The site on the S1 motif domain of human eukaryotic translation initiation factor 2 subunit 1 poses a problem of mixed chemistry. Its strands and loops expose methionines, tyrosines and aliphatic side chains among acidic and basic groups, so an antibody Fv must cover greasy surface without stranding the charges beside it. All structures and outcomes here are computed rather than measured, and the predictions may be mistaken.

Target sequence: EDVVMVNVRSIAEMGAYVSLLEYNNIEGMILLSELSRRRIRSINKLIRIGRNECVVVIRVDKEKGYIDLSKR

Starting Fv: VH: EVQLVQSGAEVKKPGSSVKVSCKASGGSLRYSTFSWVRQAPGQGLEWMGAILLDHGLTNYAQKFQGRVTITADESTSTAYMELSSLRSEDTAVYYCARINLAKSLRMYWGQGTLVTVSS VL: NFMLTQPHSVSESPGKTVTISCTRSSGSIGDTYVQWYQQRPGSAPTTVIYENKIRSSGVPDRFSGSIDSSSNSASLTISGLKTEDEADYYCQSFDISSSTSVFGGGTKLTVL

In silico complex, binder last:
Amino acid sequence: EDVVMVNVRSIAEMGAYVSLLEYNNIEGMILLSELSRRRIRSINKLIRIGRNECVVVIRVDKEKGYIDLSKR
Amino acid sequence: EVQLVQSGAEVKKPGSSVKVSCKASGGSLRYSTFSWVRQAPGQGLEWMGAILLDHGLTNYAQKFQGRVTITADESTSTAYMELSSLRSEDTAVYYCARINLAKSLRMYWGQGTLVTVSS
Amino acid sequence: NFMLTQPHSVSESPGKTVTISCTRSSGSIGDTYVQWYQQRPGSAPTTVIYENKIRSSGVPDRFSGSIDSSSNSASLTISGLKTEDEADYYCQSFDISSSTSVFGGGTKLTVL
């Protein structure tokens, strides 16, 4: 449940693809289902391409190399 | 060299369902999305929905909500799209397309599957 | 939800330059990346430009993509037009708020 800094590299259908700044720019994904727990009309205020964001690690799958992240 | 191979053409009657497959080969499937996009004769490209393969998460265009189901089998690297309650207006070429988010937003397209709905 | 509007058709002579516009109806064109697809008759689409301006491998450098925030639009520019460039062209981007993909209506390019 670490809090980490990421840079948003791209946004697609299911979330934002990011690099983890503190971990030699390894890859992760902010799932868009985890961006808003409320009805937020301006979700681009939560994340933007090229912006550094503070996020929480919610799951690490070491076998497949996934790092799932949440913006809170 | 990513390749997407789709199942063959289908002829369907109104009210039935169709399920199209899309098998990916080549490259890693980590953080891959598979989208389904259709094209009616003489018309443009219409996004239907997508699946994030390794998570099984789906999202659908509102127009198709309730009629489309997108699934995947990660072990065979295959995505599926099922469209129910078919109408003549569903006659189209159905494309699958893949993005490897770990690489780029470059979309790779399957060859397309013609589905003809006629009575 | 937003729409991406493209001209229905454009035409130009071989050797000339054409620009195909892609205007976003609400929100900012810069919120997410824009892709461009080429579709020749009877064929599947192929990606020619992704992430606003990056050419797919094998795409000639006479194809370029750009973004104009003042007109809220993206553009595909093809210089030195060749007859093989005759195709339908689609822009596409992502809608953050709905987690969907949005395609433009397509532009038929005729090279005469």

Numbering runs sequentially along each chain, not by an antibody scheme. Binder residues carry HC or LC for the heavy or light chain, and unprefixed residues belong to the target. At the outset, the HC covers Tyr17, Met29, Leu31 and Tyr66, the LC reaches Ile11 and the helical Ile43 and Asn44, and both meet at Glu13. Each variant is built on the working design, the best so far, and compared with it.

LC p.Ile96His, in CDR-L3, is predicted to diminish binding. The isoleucine rests against Ile11, Ile43 and Asn44, whereas the histidine variant cannot be placed reliably on the target. A polar ring is probably a poor substitute on this largely aliphatic patch.

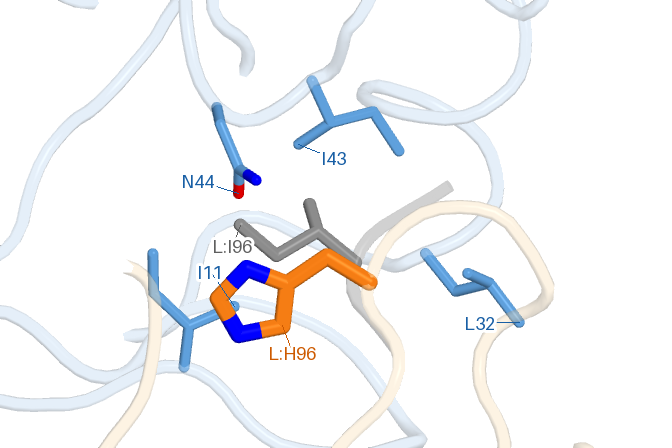
LC p.Ile96His is shown with the old side chain in gray, the new one in orange, and target Ile11, Leu32, Ile43 and Asn44 in blue. In every panel, a dashed line is a polar contact in that particular model; the text follows the consensus of the predictions, so the two can differ.

HC p.Ala50Arg + p.Asp54Phe + p.Ala102Glu leaves the ranking about level. In CDR-H2, HC Arg50 adds a salt bridge to Glu13, and HC Phe54 trades a hydrogen bond to Tyr66 for broader packing that takes in Met29, Leu31 and Asp68. In CDR-H3, HC Glu102 bonds to Arg9 through its backbone but brings its charge near Glu27. The pose shifts and HC Arg30 loses its salt bridge to Glu27, so gains and losses may cancel.

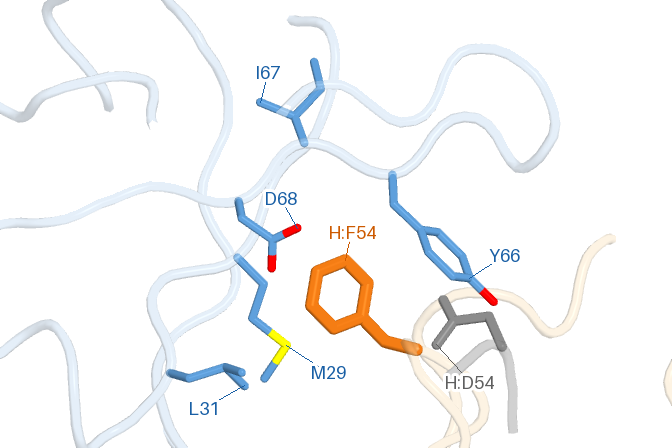
HC p.Asp54Phe is shown beside Met29, Leu31, Tyr66 and Asp68, with the old binder laid onto the new pose.

HC p.Asn59His + p.Leu105Val ranks lower. HC Asn59 in CDR-H2 originally touches Met14, and HC Leu105 in CDR-H3 touches Ser10. With no trustworthy model of the new complex, the cost could lie with the bulkier histidine, the shorter valine or both.

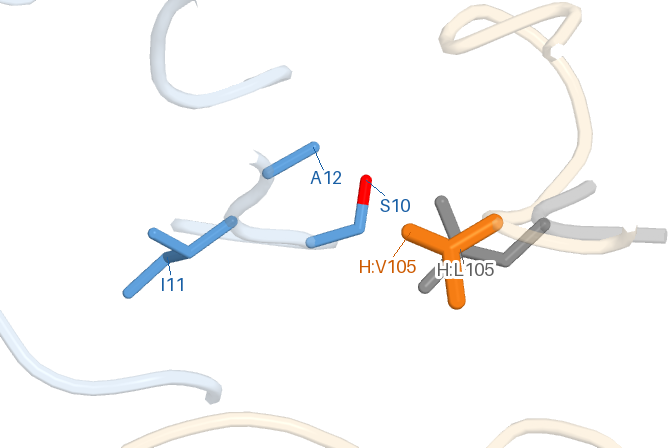
HC p.Leu105Val is shown with Ser10, Ile11 and Ala12.

LC p.Asp31Tyr, in CDR-L1, makes little difference to predicted binding. Tyrosine lies against Asn44 and hydrogen-bonds to it, as aspartate does, which suggests that this contact needs no negative charge.

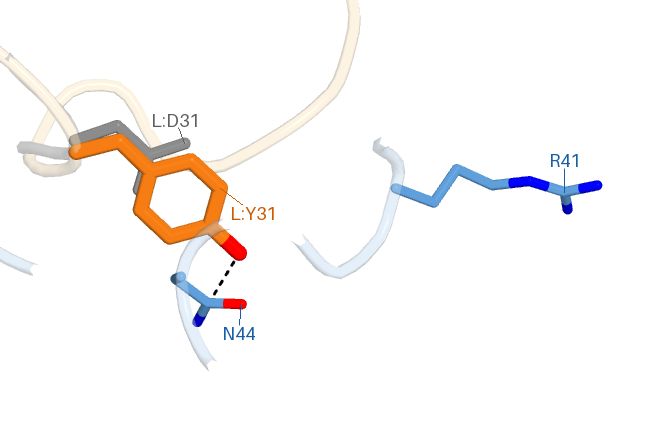
LC p.Asp31Tyr appears next to Arg41 and Asn44.

With LC p.Phe94His, the ranking again holds steady. The imidazole keeps the CDR-L3 ring's contacts with Ala12 and Glu13 and adds hydrogen bonds to Glu13 and the Ile11 backbone. These may only repay the cost of taking polar groups out of water, and HC Tyr31 meanwhile loses its hold on Gly28, Tyr66 and Ile67.

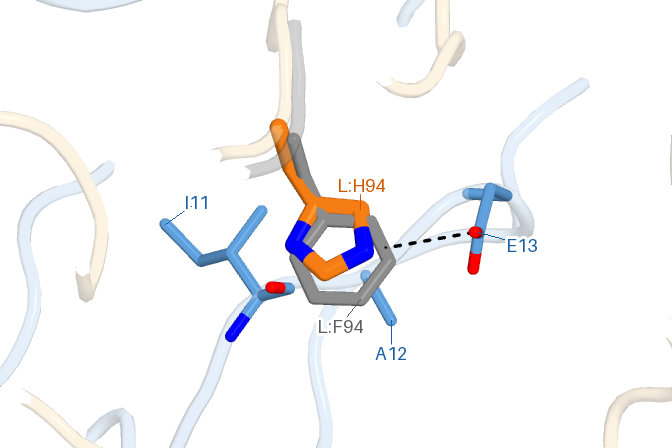
LC p.Phe94His is drawn with Ile11, Ala12 and Glu13.

LC p.Asp31Glu + p.Thr32Asn is expected neither to help nor to hurt. The longer acid preserves the hydrogen bond to Asn44, while LC Asn32 only grazes Ile11, where threonine sits snugly. This stretch of CDR-L1 seems tolerant of modest polar exchanges.

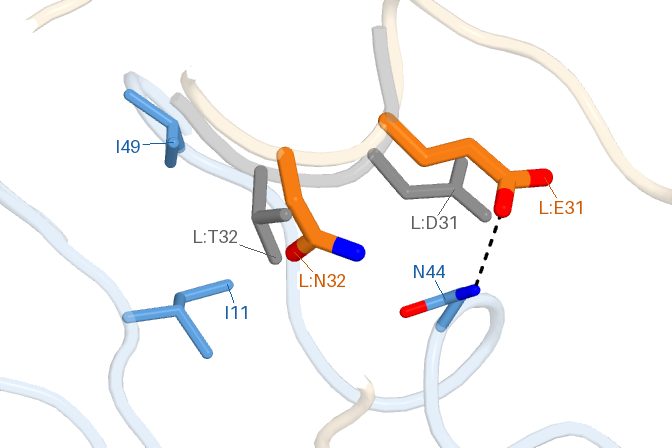
LC p.Asp31Glu + p.Thr32Asn is shown near Ile11, Asn44 and Ile49.

HC p.Arg30Ser + LC p.Asp31Ser + LC p.Ser99Ala ranks alongside the working design. The new serines give up the CDR-H1 salt bridge to Glu27 and hydrogen bonds to the Gly65 backbone and Asn44, while LC Ala99 stays against Leu32. Either those polar links are worth little, or fresh packing by HC Leu57 on Met14 and Leu32 helps compensate.

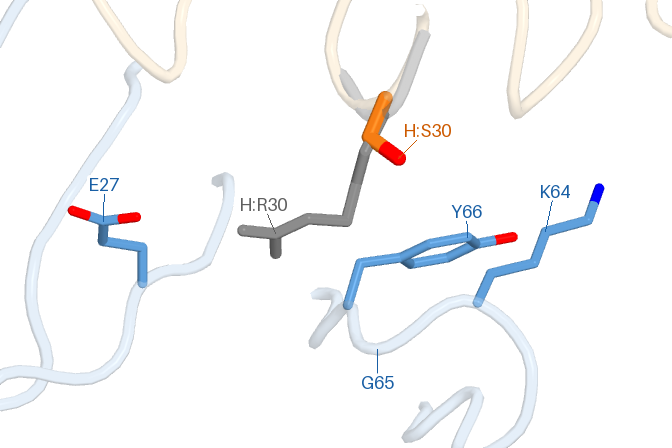
HC p.Arg30Ser is shown with Glu27, Lys64, Gly65 and Tyr66.

For HC p.Arg30Phe + HC p.Asp54Phe + LC p.Thr32Met, predicted binding is essentially unchanged. Both phenylalanines settle around Lys64 and Gly65, at the price of the Glu27 salt bridge and hydrogen bonds to Gly65 and Tyr66. LC Met32 contacts Ile43 instead of Ile11. Exchanging polar links for hydrophobic bulk brings no evident net return in this combination.

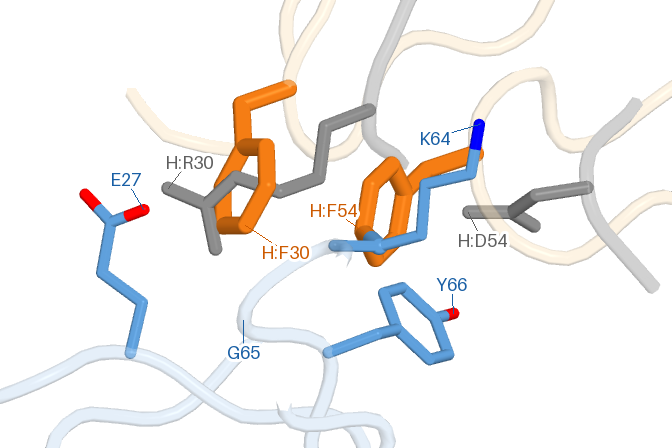
HC p.Arg30Phe + p.Asp54Phe is drawn beside Glu27, Lys64, Gly65 and Tyr66.

The HC p.Tyr31Val variant is predicted to bind more weakly. This CDR-H1 tyrosine lies among Tyr17, Gly28, Met29 and Tyr66 and hydrogen-bonds to the Ile67 backbone. No dependable pose emerges with valine, plausibly because a short, branched side chain cannot span that surface.

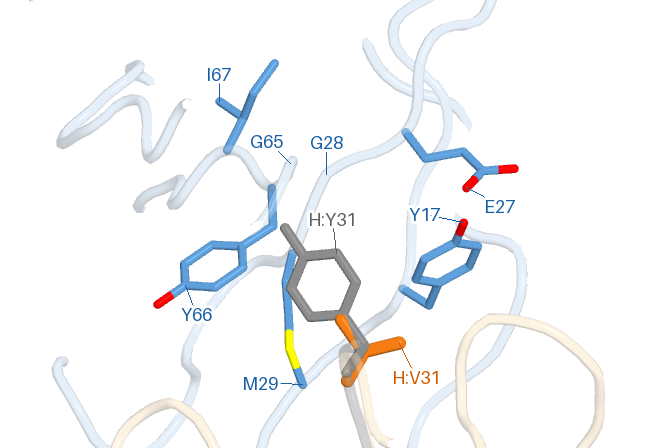
HC p.Tyr31Val is shown among Tyr17, Gly28, Met29, Tyr66 and Ile67.

HC p.His55Tyr + LC p.Asp31Asn + LC p.Phe94Val is expected to hurt. It replaces a CDR-H2 histidine that contacts Leu31 and Tyr66 and bonds to Asp68, alters a partner of Asn44, and removes the ring over Ala12 and Glu13. The new arrangement is too uncertain to read. Since LC position 31 has tolerated other residues, the remaining mutations are likelier causes, though neither is isolated.

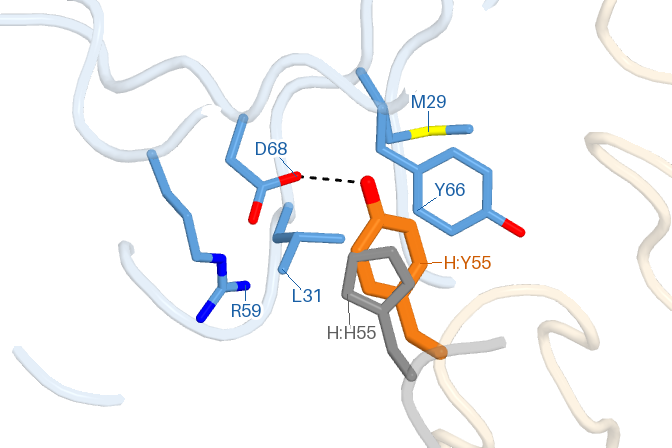
HC p.His55Tyr appears with Met29, Leu31, Arg59, Tyr66 and Asp68.

HC p.Tyr31Phe + p.Leu101Phe comes out about even, leaving the starting Fv as the working design. HC Phe31 retains the tyrosine's packing without the bond to Ile67, and HC Phe101 extends the leucine's footprint from Tyr17 and Met29 to Ala12, Gly15 and Ala16. Set beside the valine result, this suggests that the ring matters more than the hydroxyl at HC position 31, although the second mutation could mask a loss.

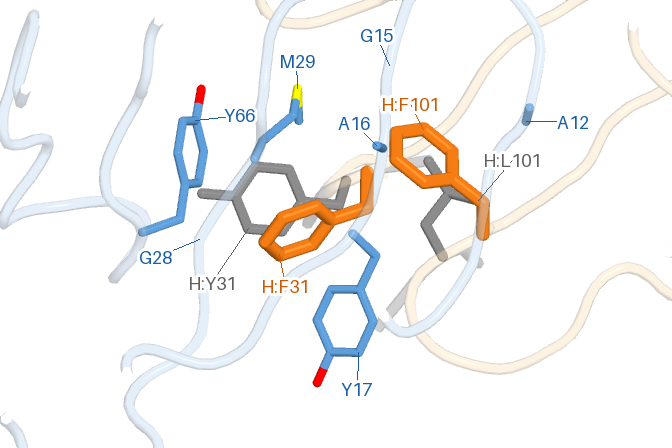
HC p.Tyr31Phe + p.Leu101Phe is shown with Ala12, Gly15, Ala16, Tyr17, Met29 and Tyr66.

HC p.Leu101Glu + LC p.Asp31Val + LC p.Ser99Gly is predicted to boost binding and becomes the working design. The local contacts do not explain why. HC Glu101 keeps Tyr17 but leaves Met29 and approaches the like-charged Glu13, LC Val31 touches Asn44 without a hydrogen bond, and LC Gly99 scarcely reaches Leu32. The benefit may arise elsewhere, since Arg9 gains a salt bridge from LC Glu51 and a hydrogen bond from the HC Lys103 backbone. No single mutation can take the credit.

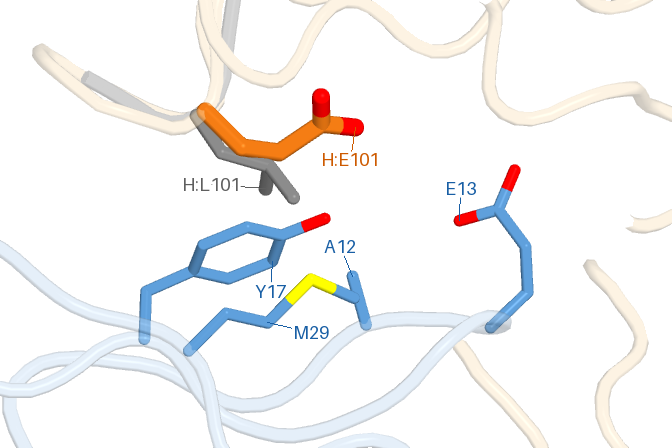
HC p.Leu101Glu is drawn with Ala12, Glu13, Tyr17 and Met29.

Adding HC p.Lys103Pro gives a variant predicted to bind more tightly, and it is carried forward. Where lysine offers just a backbone hydrogen bond to Arg9, proline nestles against Arg9 and Glu27 and bonds through its backbone to Ser10. HC Tyr31 also gains hydrogen bonds to Tyr17 and Asp68, while HC Glu101 parts from Glu13 and Tyr17. Proline may stiffen CDR-H3 in a suitable shape, and removing a positive charge near Arg9 could contribute.

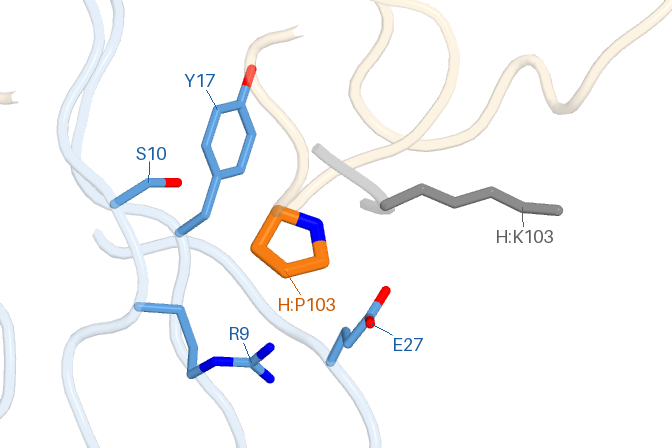
HC p.Lys103Pro is shown beside Arg9, Ser10, Tyr17 and Glu27, with the old binder laid onto the new pose.

HC p.Asn59Ile ranks lower and is set aside. Both side chains lie against Met14, so the direct contact offers no explanation, though LC Ile96 does lose touch with Ile43. Together with the earlier histidine variant, this hints that the small amide suits the position.

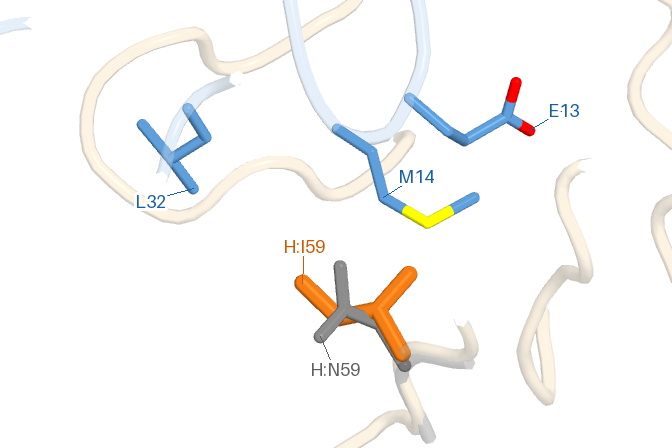
HC p.Asn59Ile appears near Glu13, Met14 and Leu32.

HC p.Ile99Leu has no appreciable effect on the ranking and is not retained. Either isomer only brushes Ala12 and Tyr17 from CDR-H3, so moving the branch point probably changes little that the target senses.

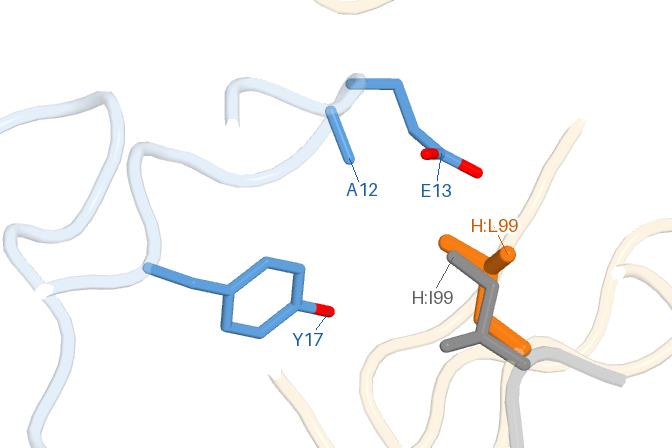
HC p.Ile99Leu is shown with Ala12, Glu13 and Tyr17.

HC p.Asp54Tyr + p.His55Lys ranks slightly higher and joins the working design. HC Tyr54 stays against Tyr66 but hydrogen-bonds to Asp68 instead. HC Lys55 keeps the Leu31 contact and replaces histidine's hydrogen bond to Asp68 with a salt bridge. Removing an acid and adding a base should suit that carboxylate, while the lysine's closeness to Arg59 may limit the gain.

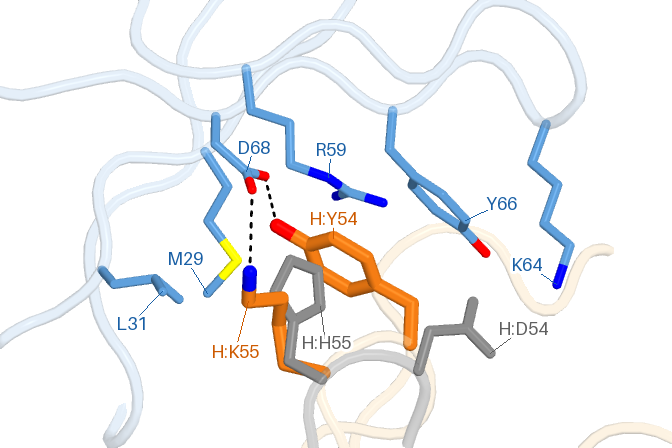
HC p.Asp54Tyr + p.His55Lys is drawn with Leu31, Arg59, Tyr66 and Asp68.

HC p.Tyr54Ser + HC p.Lys55His + LC p.Gly99Ala is predicted to diminish binding sharply. HC Ser54 still touches Tyr66 but no longer reaches Asp68, HC His55 makes hydrogen bonds to Arg59 and Asp68 in place of the salt bridge, and LC Ala99 meets Leu32. Histidine and alanine were both tolerated at these positions earlier, which points toward the serine or the combination, but the contacts do not fully account for so large a drop.

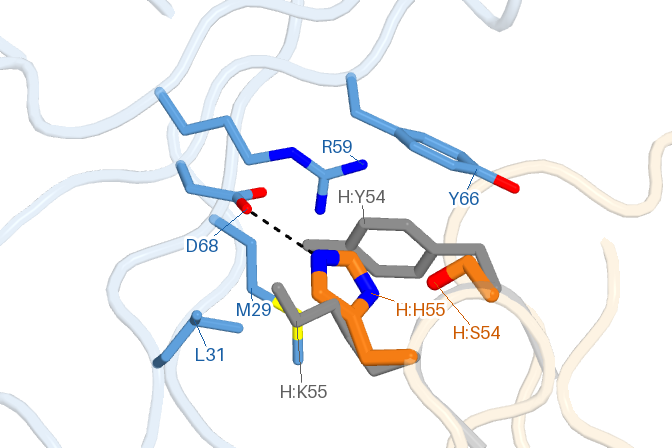
HC p.Tyr54Ser + p.Lys55His is shown with Met29, Leu31, Arg59, Tyr66 and Asp68.

The best design overall therefore carries HC p.Asp54Tyr + p.His55Lys + p.Leu101Glu + p.Lys103Pro and LC p.Asp31Val + p.Ser99Gly. It ranks far higher than the starting Fv, and its interface is modelled with moderate confidence.

Final Fv: VH: EVQLVQSGAEVKKPGSSVKVSCKASGGSLRYSTFSWVRQAPGQGLEWMGAILLYKGLTNYAQKFQGRVTITADESTSTAYMELSSLRSEDTAVYYCARINEAPSLRMYWGQGTLVTVSS VL: NFMLTQPHSVSESPGKTVTISCTRSSGSIGVTYVQWYQQRPGSAPTTVIYENKIRSSGVPDRFSGSIDSSSNSASLTISGLKTEDEADYYCQSFDISSGTSVFGGGTKLTVL

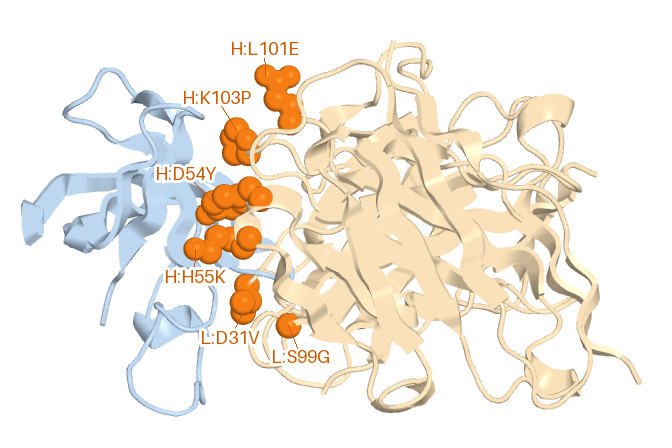
The whole final complex shows the target in pale blue and the binder in pale orange, with side chains that differ from the start as orange spheres.

For this target, the predictions favor an aromatic ring at HC position 31, among Tyr17, Met29 and Tyr66, and an aliphatic side chain at LC position 96, against Ile11 and Ile43. They favor proline at HC position 103, beside Arg9 and Ser10, the only gain traced to a single mutation. More mildly, they favor HC Tyr54 with HC Lys55 around Asp68. HC Glu101, LC Val31 and LC Gly99 are supported only as a group, and the glutamate still ends up near the like-charged Glu27. LC position 94 accepts either ring tried, and LC position 31 takes varied chemistry.

The predictions argue against shrinking the ring at HC position 31, putting histidine at LC position 96 or replacing HC Asn59, and, less cleanly, against dismantling the pair at Asp68. Extra hydrogen bonds or hydrophobic bulk often leave the ranking where it was, so each new contact has to be weighed against what shifts across the rest of the interface.